The target is PqqD, a peptide chaperone of pyrroloquinoline quinone biosynthesis, from an unclassified member of the Rhodospirillales. The binder is a nanobody, numbered sequentially along its chain.

Target sequence: MNPALSEDGILVLPPWVRLRFDPVRGRHVLLAPERVLFPCPTAVAILERLGEGRRFGDLVETLAAEFDAPREVIARDVRAMMEDLLAQDFLTLRPSETVDG

Starting nanobody: QVQLQESGGGLVQAGGSLRLSCAASGNISSSNPRGWYRQAPGKERELVASIGFFGMTDYADSVKGRFTISRDNAKNTVYLQMNSLKPEDTAVYYCAAPKNPAFDLVYEDDEDYAYWGQGTQVTVSS

This is the structural model for those sequences.
Amino acid sequence: MNPALSEDGILVLPPWVRLRFDPVRGRHVLLAPERVLFPCPTAVAILERLGEGRRFGDLVETLAAEFDAPREVIARDVRAMMEDLLAQDFLTLRPSETVDG
Amino acid sequence: QVQLQESGGGLVQAGGSLRLSCAASGNISSSNPRGWYRQAPGKERELVASIGFFGMTDYADSVKGRFTISRDNAKNTVYLQMNSLKPEDTAVYYCAAPKNPAFDLVYEDDEDYAYWGQGTQVTVSS
Repeated sequence: MNPALSEDGILVLPPWVRLRFDPVRGRHVLLAPERVLFPCPTAVAILERLGEGRRFGDLVETLAAEFDAPREVIARDVRAMMEDLLAQDFLTLRPSETVDG
Repeated sequence: QVQLQESGGGLVQAGGSLRLSCAASGNISSSNPRGWYRQAPGKERELVASIGFFGMTDYADSVKGRFTISRDNAKNTVYLQMNSLKPEDTAVYYCAAPKNPAFDLVYEDDEDYAYWGQGTQVTVSS
């Protein structure tokens, strides 16, 4: 287990998880096998920025620029949310060993 | 195991103010979203206010400008400051926190997906 999401961790949605807009509710839904979840607006903003993979540190810098909050607060809150999604398999880390070895 | 403990409800005259508190204990980060819901007799439970990551807040249209949600991270406590109260605000107010912090409290009616407090009564008299 990687107990802490490092600055260099690359976050990506697994291919079986989809973020979709629900026009009836006017909100996004996170679709996975046998599960439908309603991400909060912050989670939607983060998940939309992941693309084919996004480095945690870069994500934090982007969000710190967009929100009126210190980087340390942004990093702490994003880490908590992303680690929870990782633990529940709604998110995955792209293997850093692909890059390092 | 997470427990949410509400306090601060009561009887107040119209135009008055109340401040509700929701203290969290157990394994829940002070950064995790919290929300206040209310249910009046014969009505469905509705979201009143929520506070999430980065301090992002959301309010029901019926309370905007009158209610303010805030957070004290050191005490793992959220507050609902209710000003200019109306008889229509009379309800049982519930504190809730999603079990998955990425969840939107607006859609977290199911007890399997959220922690709920026991509720506190707010009664606004004319």

The site on the target has a helical face, including T42, I74, D77, M81 and D84, with loop residue F67 at one side. Next to it runs the stretch from L37 to C40, where a strand becomes a loop. The nanobody initially meets the helices with CDR1, CDR2 and part of CDR3, while more of CDR3 lies along that stretch. All structures and binding effects here are computed, and none has been tested experimentally.

## Round 1: position 107

Changing Y to R at position 107 in CDR3 leaves computed binding about level. The tyrosine rests against the target's R27 and F38. Arginine keeps the F38 contact, loses R27 and brings its positive charge near the target's R25. The aromatic ring seems dispensable, but the starting design stays.

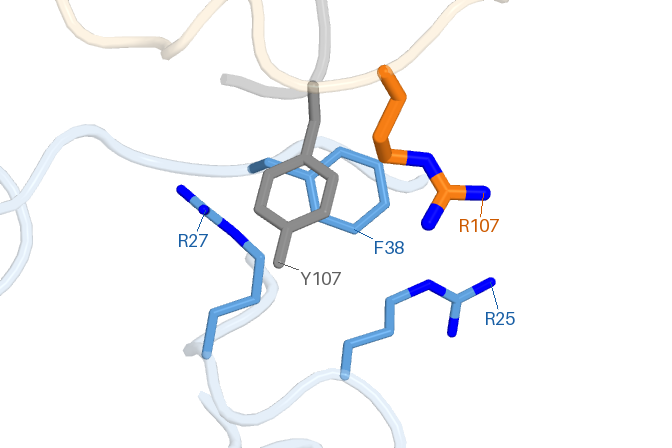
Y to R at position 107 near R25, R27 and F38, with the old side chain gray, the new one orange and target residues blue. Throughout, dashed lines are the polar contacts of just the one model drawn; a bond that most other predictions lack is treated as absent in the text.

## Round 2: position 102

A to V at position 102 in CDR3 is predicted to be harmless, though no improvement. Both residues form a backbone hydrogen bond with the target's C40 and touch M81 and L85. Valine's extra methyl groups fit without finding new partners, and alanine is retained.

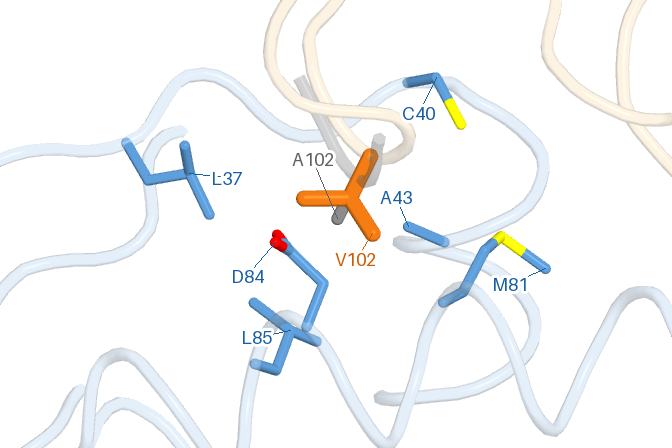
A to V at position 102, with target residues including C40, M81 and L85.

## Round 3: positions 100 and 107

With N to G at position 100 and Y to E at position 107, both in CDR3, computed binding goes up. N100 gives up its hydrogen bond to the target's Q88, Y107 gives up R27 and F38, and neither replacement makes a lasting contact. Elsewhere, the binder's F53 gains the target's C40, while S31 loses its hydrogen bond to R76.

These contacts do not readily explain the gain. Glycine may let the loop settle, or glutamate may suit the nearby target arginines. Both substitutions enter the best design so far.

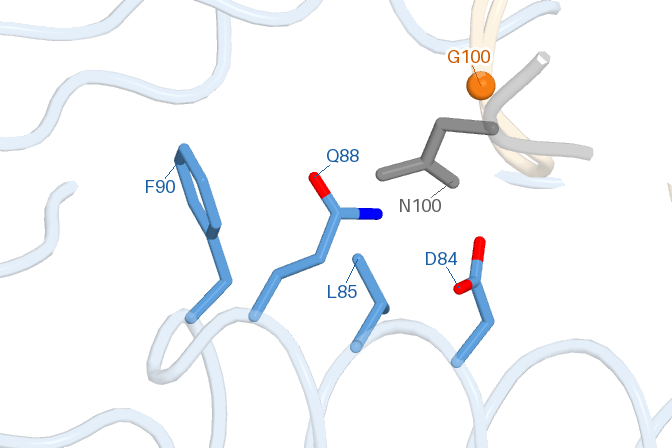
N to G at position 100, with the target's D84, L85, Q88 and F90.

## Round 4: position 29

Replacing S with K at position 29 in CDR1 is predicted to be harmful. Serine only grazes the target's A80, and lysine finds no stable partner. The binder's S31 also loses its hydrogen bond to the target's D77, suggesting that the cost comes from disturbing the loop. S29 stays.

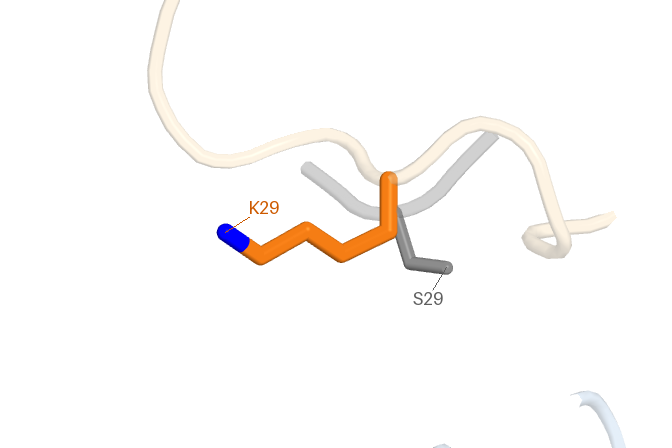
S to K at position 29, with the old binder laid onto the new pose and no target residue close enough to draw.

## Round 5: positions 31 and 54

S to R at position 31 in CDR1, together with F to L at position 54 in CDR2, sends computed binding down. Beforehand, S31 hydrogen-bonds to the target's D77. F54 lies among T42, I46, F67, I74, D77 and V78, and its backbone also bonds to D77.

The variant cannot be placed reliably, so its contacts are unknown. Leucine may underfill this largely hydrophobic pocket, or arginine may be too long for serine's place. Neither is kept.

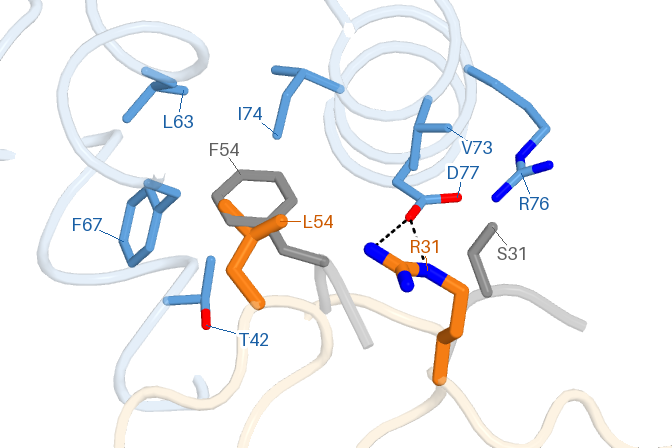
F to L at position 54 and S to R at position 31, with target residues including F67, I74, R76 and D77.

## Round 6: positions 54 and 101

Computed binding falls sharply with F to T at position 54 and P to S at position 101 in CDR3. F54 occupies its pocket and P101 lies against the target's M81 and D84, whereas the variant has no dependable pose. Both replacements offer less nonpolar surface, and serine also removes proline's restraint on the backbone. Either could be responsible, and the pair is dropped.

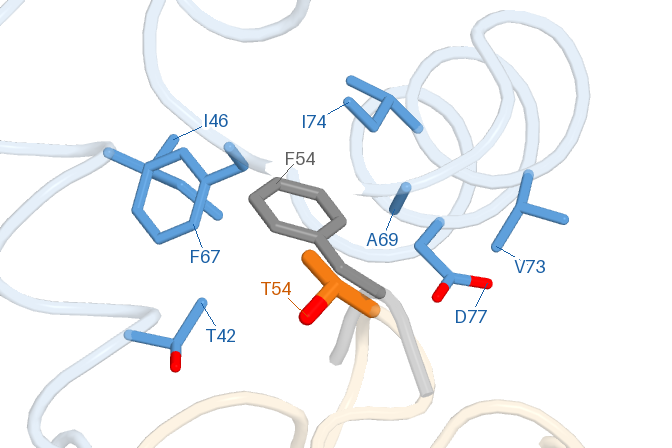
F to T at position 54, laid onto the earlier design's pose, with target residues including I46, F67 and I74.

## Round 7: positions 54 and 104

Pairing F to L at position 54 with D to R at position 104 in CDR3 is predicted to be very harmful. D104 forms a salt bridge with the target's R27, shares a backbone hydrogen bond with F38 and touches C40. The variant's placement is uncertain, but arginine would put like charges together while leucine removes the ring from the pocket. Their effects cannot be separated, and both original residues stay.

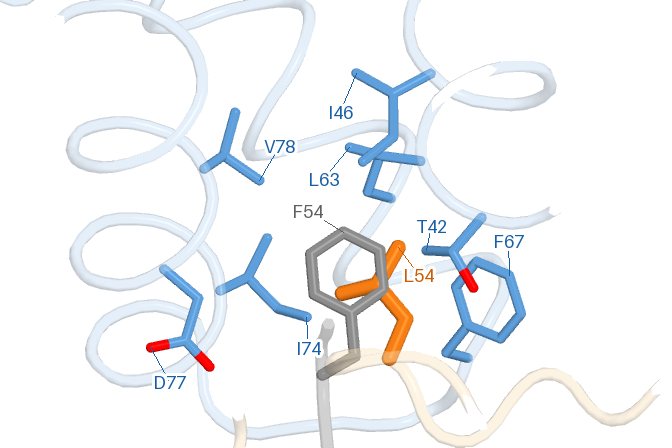
F to L at position 54, with target residues including T42, I46, F67, I74 and V78.

## Round 8: position 53

F to L at position 53 in CDR2 raises computed binding substantially. Phenylalanine contacts the target's C40, T42, D77 and M81. Leucine keeps T42 and D77, leaves C40 and M81, and reaches A43. The smaller, branched side chain probably fits better between these helices.

The gain comes even though the binder's D104 loses its salt bridge to R27, so that bridge appears nonessential. This becomes the best design so far.

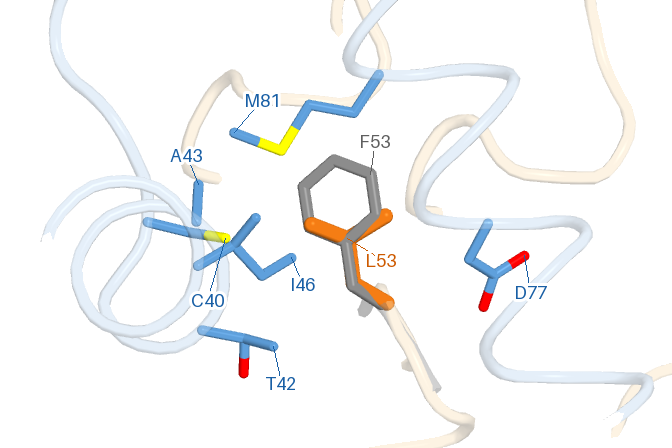
F to L at position 53, with target residues including C40, T42, A43, D77 and M81.

## Round 9: positions 31 and 52

When S to K at position 31 accompanies G to N at position 52 in CDR2, computed binding drops steeply. S31 hydrogen-bonds to the target's D77, which G52 just brushes, and the variant yields no trustworthy pose. Lysine might seem a natural partner for aspartate, but both substitutions add bulk near D77, and crowding is a plausible cause. Neither is carried forward.

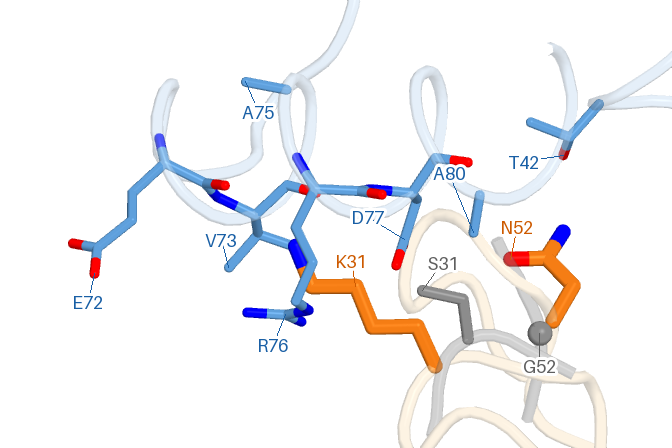
S to K at position 31 and G to N at position 52, laid onto the earlier design's pose, with target residues including R76 and D77.

## Round 10: positions 100 and 104

G to R at position 100 plus D to E at position 104 is predicted to be strongly harmful. Where glycine skims the target's D84, arginine forms a salt bridge with it and touches Q88, but also approaches the positive R35. E104 lacks aspartate's backbone hydrogen bond to F38 and only grazes F38 and C40. The binder's P101 loses M81 as well.

The new salt bridge apparently cannot offset a less well seated CDR3, and the pair is discarded.

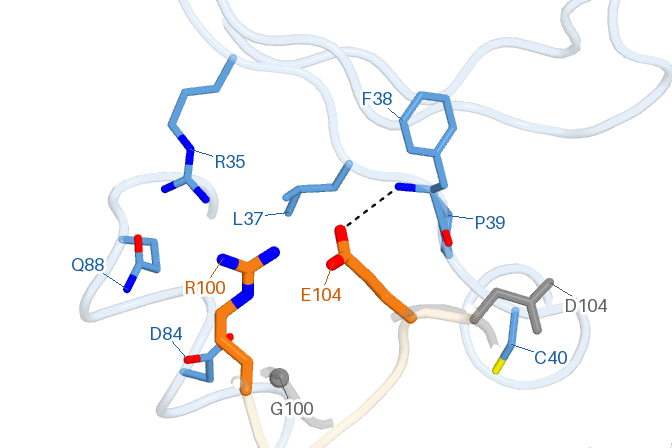
D to E at position 104 and G to R at position 100, with target residues including R35, F38, C40 and D84.

## Round 11: positions 101 and 102

Computed binding goes down with P to W at position 101 and A to Y at position 102. Proline contacts the target's A80, M81 and D84, of which tryptophan keeps only M81. Tyrosine loses alanine's backbone bond to C40 and its M81 contact, lightly touching F38, P39, C40 and A43 instead.

The binder's N73 gains a hydrogen bond to the target's R76, but the large rings probably displace the loop. P101 and A102 stay.

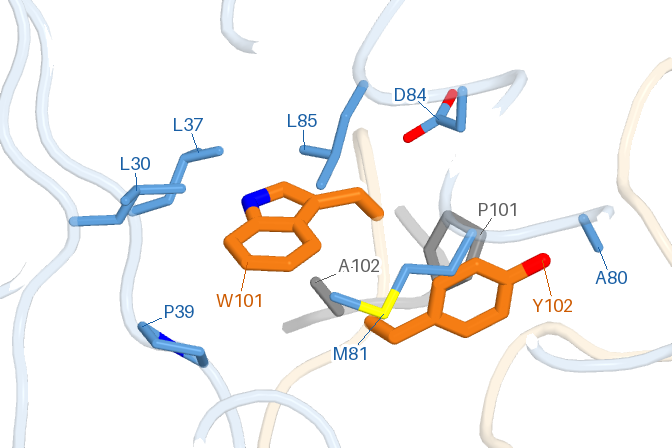
P to W at position 101 and A to Y at position 102, with the old binder laid onto the new pose and target residues including P39, M81 and D84.

## Round 12: positions 56 and 58

In CDR2, M to I at position 56 and D to S at position 58 are together predicted to be helpful. Methionine at this stage only brushes the target's T42, while isoleucine settles against F67. Position 58 has no persistent contact before or after.

The hydrophobic contact is a plausible source of the gain, although removing the negative charge could also matter. Both join the best design so far.

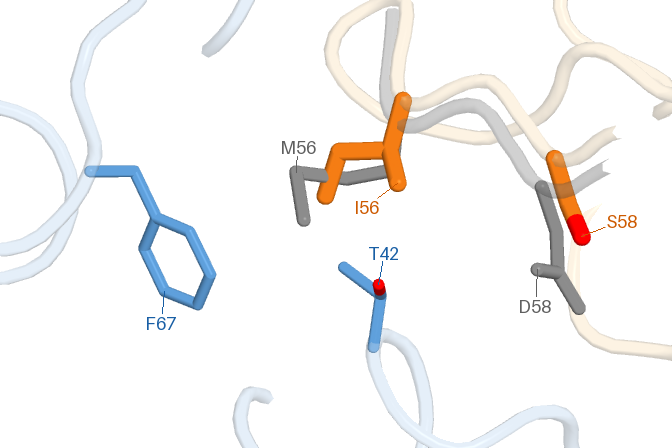
M to I at position 56 and D to S at position 58, with the target's T42 and F67.

## Round 13: position 103

Computed binding goes up when F changes to V at position 103 in CDR3. Both side chains lie against the target's L37, and the binder's D104 now also touches P39. Valine is compact and favors an extended backbone, which may help the loop sit closer to this stretch. V103 is carried forward.

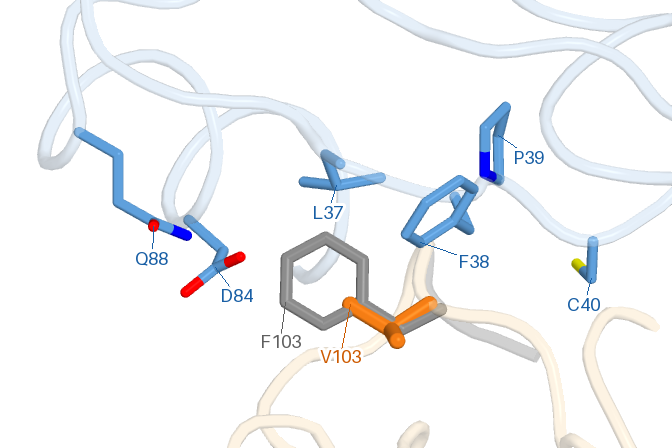
F to V at position 103, with target residues including L37, F38, P39 and C40.

## Round 14: positions 102 and 103

A to M at position 102 with V to M at position 103 lowers computed binding. M102 keeps the backbone bond to the target's C40 and the M81 contact, adding L37, P39 and L85. M103, however, loses valine's hold on L37 and only skims F38 and C40. The long side chain at 102 may crowd its neighbor out, though neither methionine is tried alone. Both are dropped.

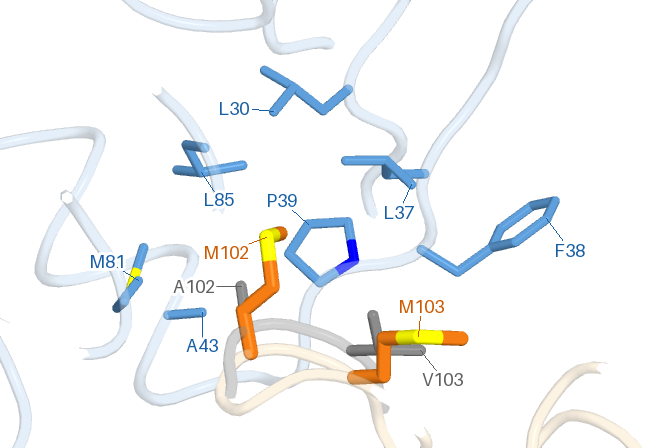
A to M at position 102 and V to M at position 103, with target residues including L37, P39, M81 and L85.

## Round 15: positions 53 and 54

L to V at position 53 combined with F to E at position 54 brings a large fall in computed binding. L53 contacts the target's T42, A43 and D77, with F54 in the adjoining pocket, but the variant has no reliable pose. Glutamate would bury a negative charge among hydrophobic residues and next to D77, and valine may be too short. L53 and F54 stay.

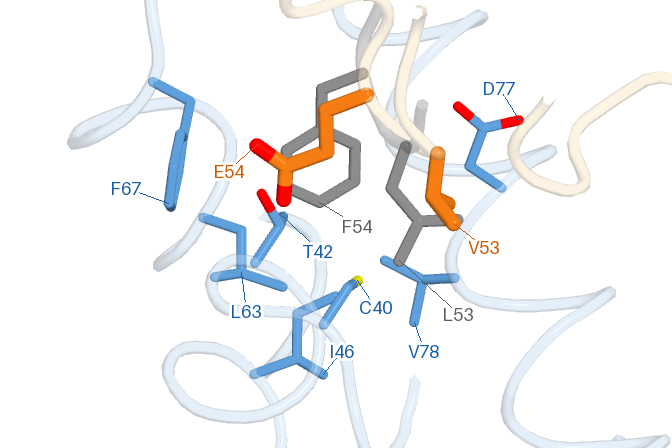
F to E at position 54 and L to V at position 53, laid onto the earlier design's pose, with target residues including T42, F67 and D77.

## Round 16: positions 29 and 100

S to D at position 29 and G to L at position 100 are jointly predicted to be very harmful. Aspartate grazes the target's A80 just as serine does. Leucine presses on L37 and D84, where glycine only skims D84. Meanwhile, the binder's S31 loses its hydrogen bond to D77, P101 loses A80 and V103 loses L37. Either substitution could be unsettling these neighbors, and neither is kept.

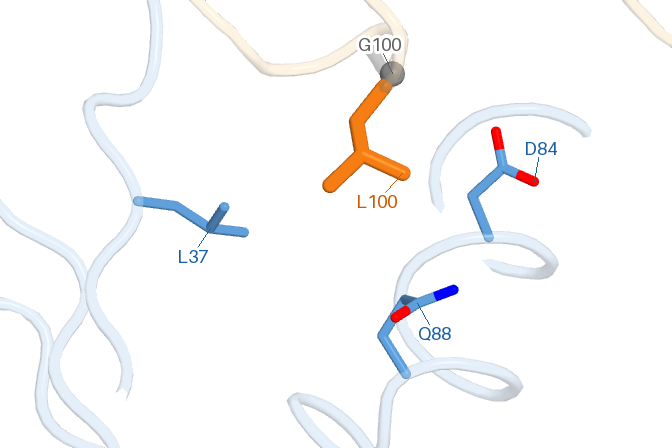
G to L at position 100, with the target's L37, D84 and Q88.

## The resulting design

The best design overall comes from round 13 and carries L53, I56, S58, G100, V103 and E107. Its computed binding is far above that of the start, and its interface is modeled with confidence.

Final nanobody: QVQLQESGGGLVQAGGSLRLSCAASGNISSSNPRGWYRQAPGKERELVASIGLFGITSYADSVKGRFTISRDNAKNTVYLQMNSLKPEDTAVYYCAAPKGPAVDLVEEDDEDYAYWGQGTQVTVSS

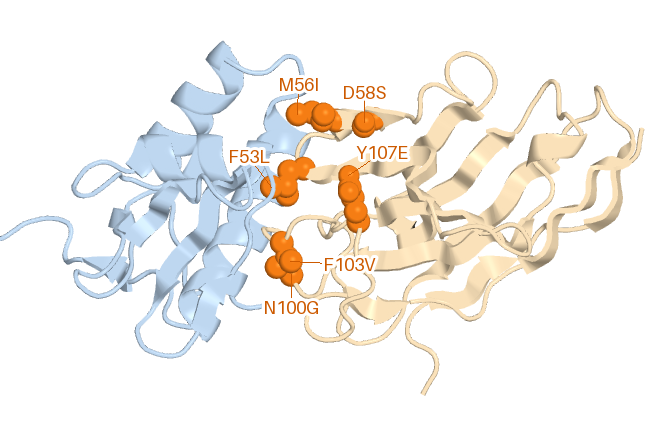
The whole final complex, with the target pale blue, the binder pale orange and side chains that differ from the start as orange spheres.

On the helical face, the predictions favor the binder's F54 in the pocket formed by the target's T42, I46, F67, I74 and V78. Every variant replacing it fares worse, although each carries a second substitution. Beside it, they favor leucine at 53 against T42 and A43, and isoleucine at 56 against F67, introduced along with S58. The target's D77 takes hydrogen bonds from S31 and the F54 backbone, plus a salt bridge from framework residue R71.

In CDR3, the predictions favor compact residues: glycine at 100, proline at 101 against A80, M81 and D84, alanine or valine at 102, and valine at 103 against L37. A102 and D104 make backbone hydrogen bonds to the target's C40 and F38, and the binder's Y113 also rests on F38. Position 107 needs no aromatic ring.

The changes to avoid, judging mostly from paired substitutions, are long basic side chains at 29 and 31, added bulk at 52 and 100 to 102, and replacement of F54 or D104. The models favor a close fit that preserves the backbone hydrogen bonds over extra side-chain contacts that disturb it.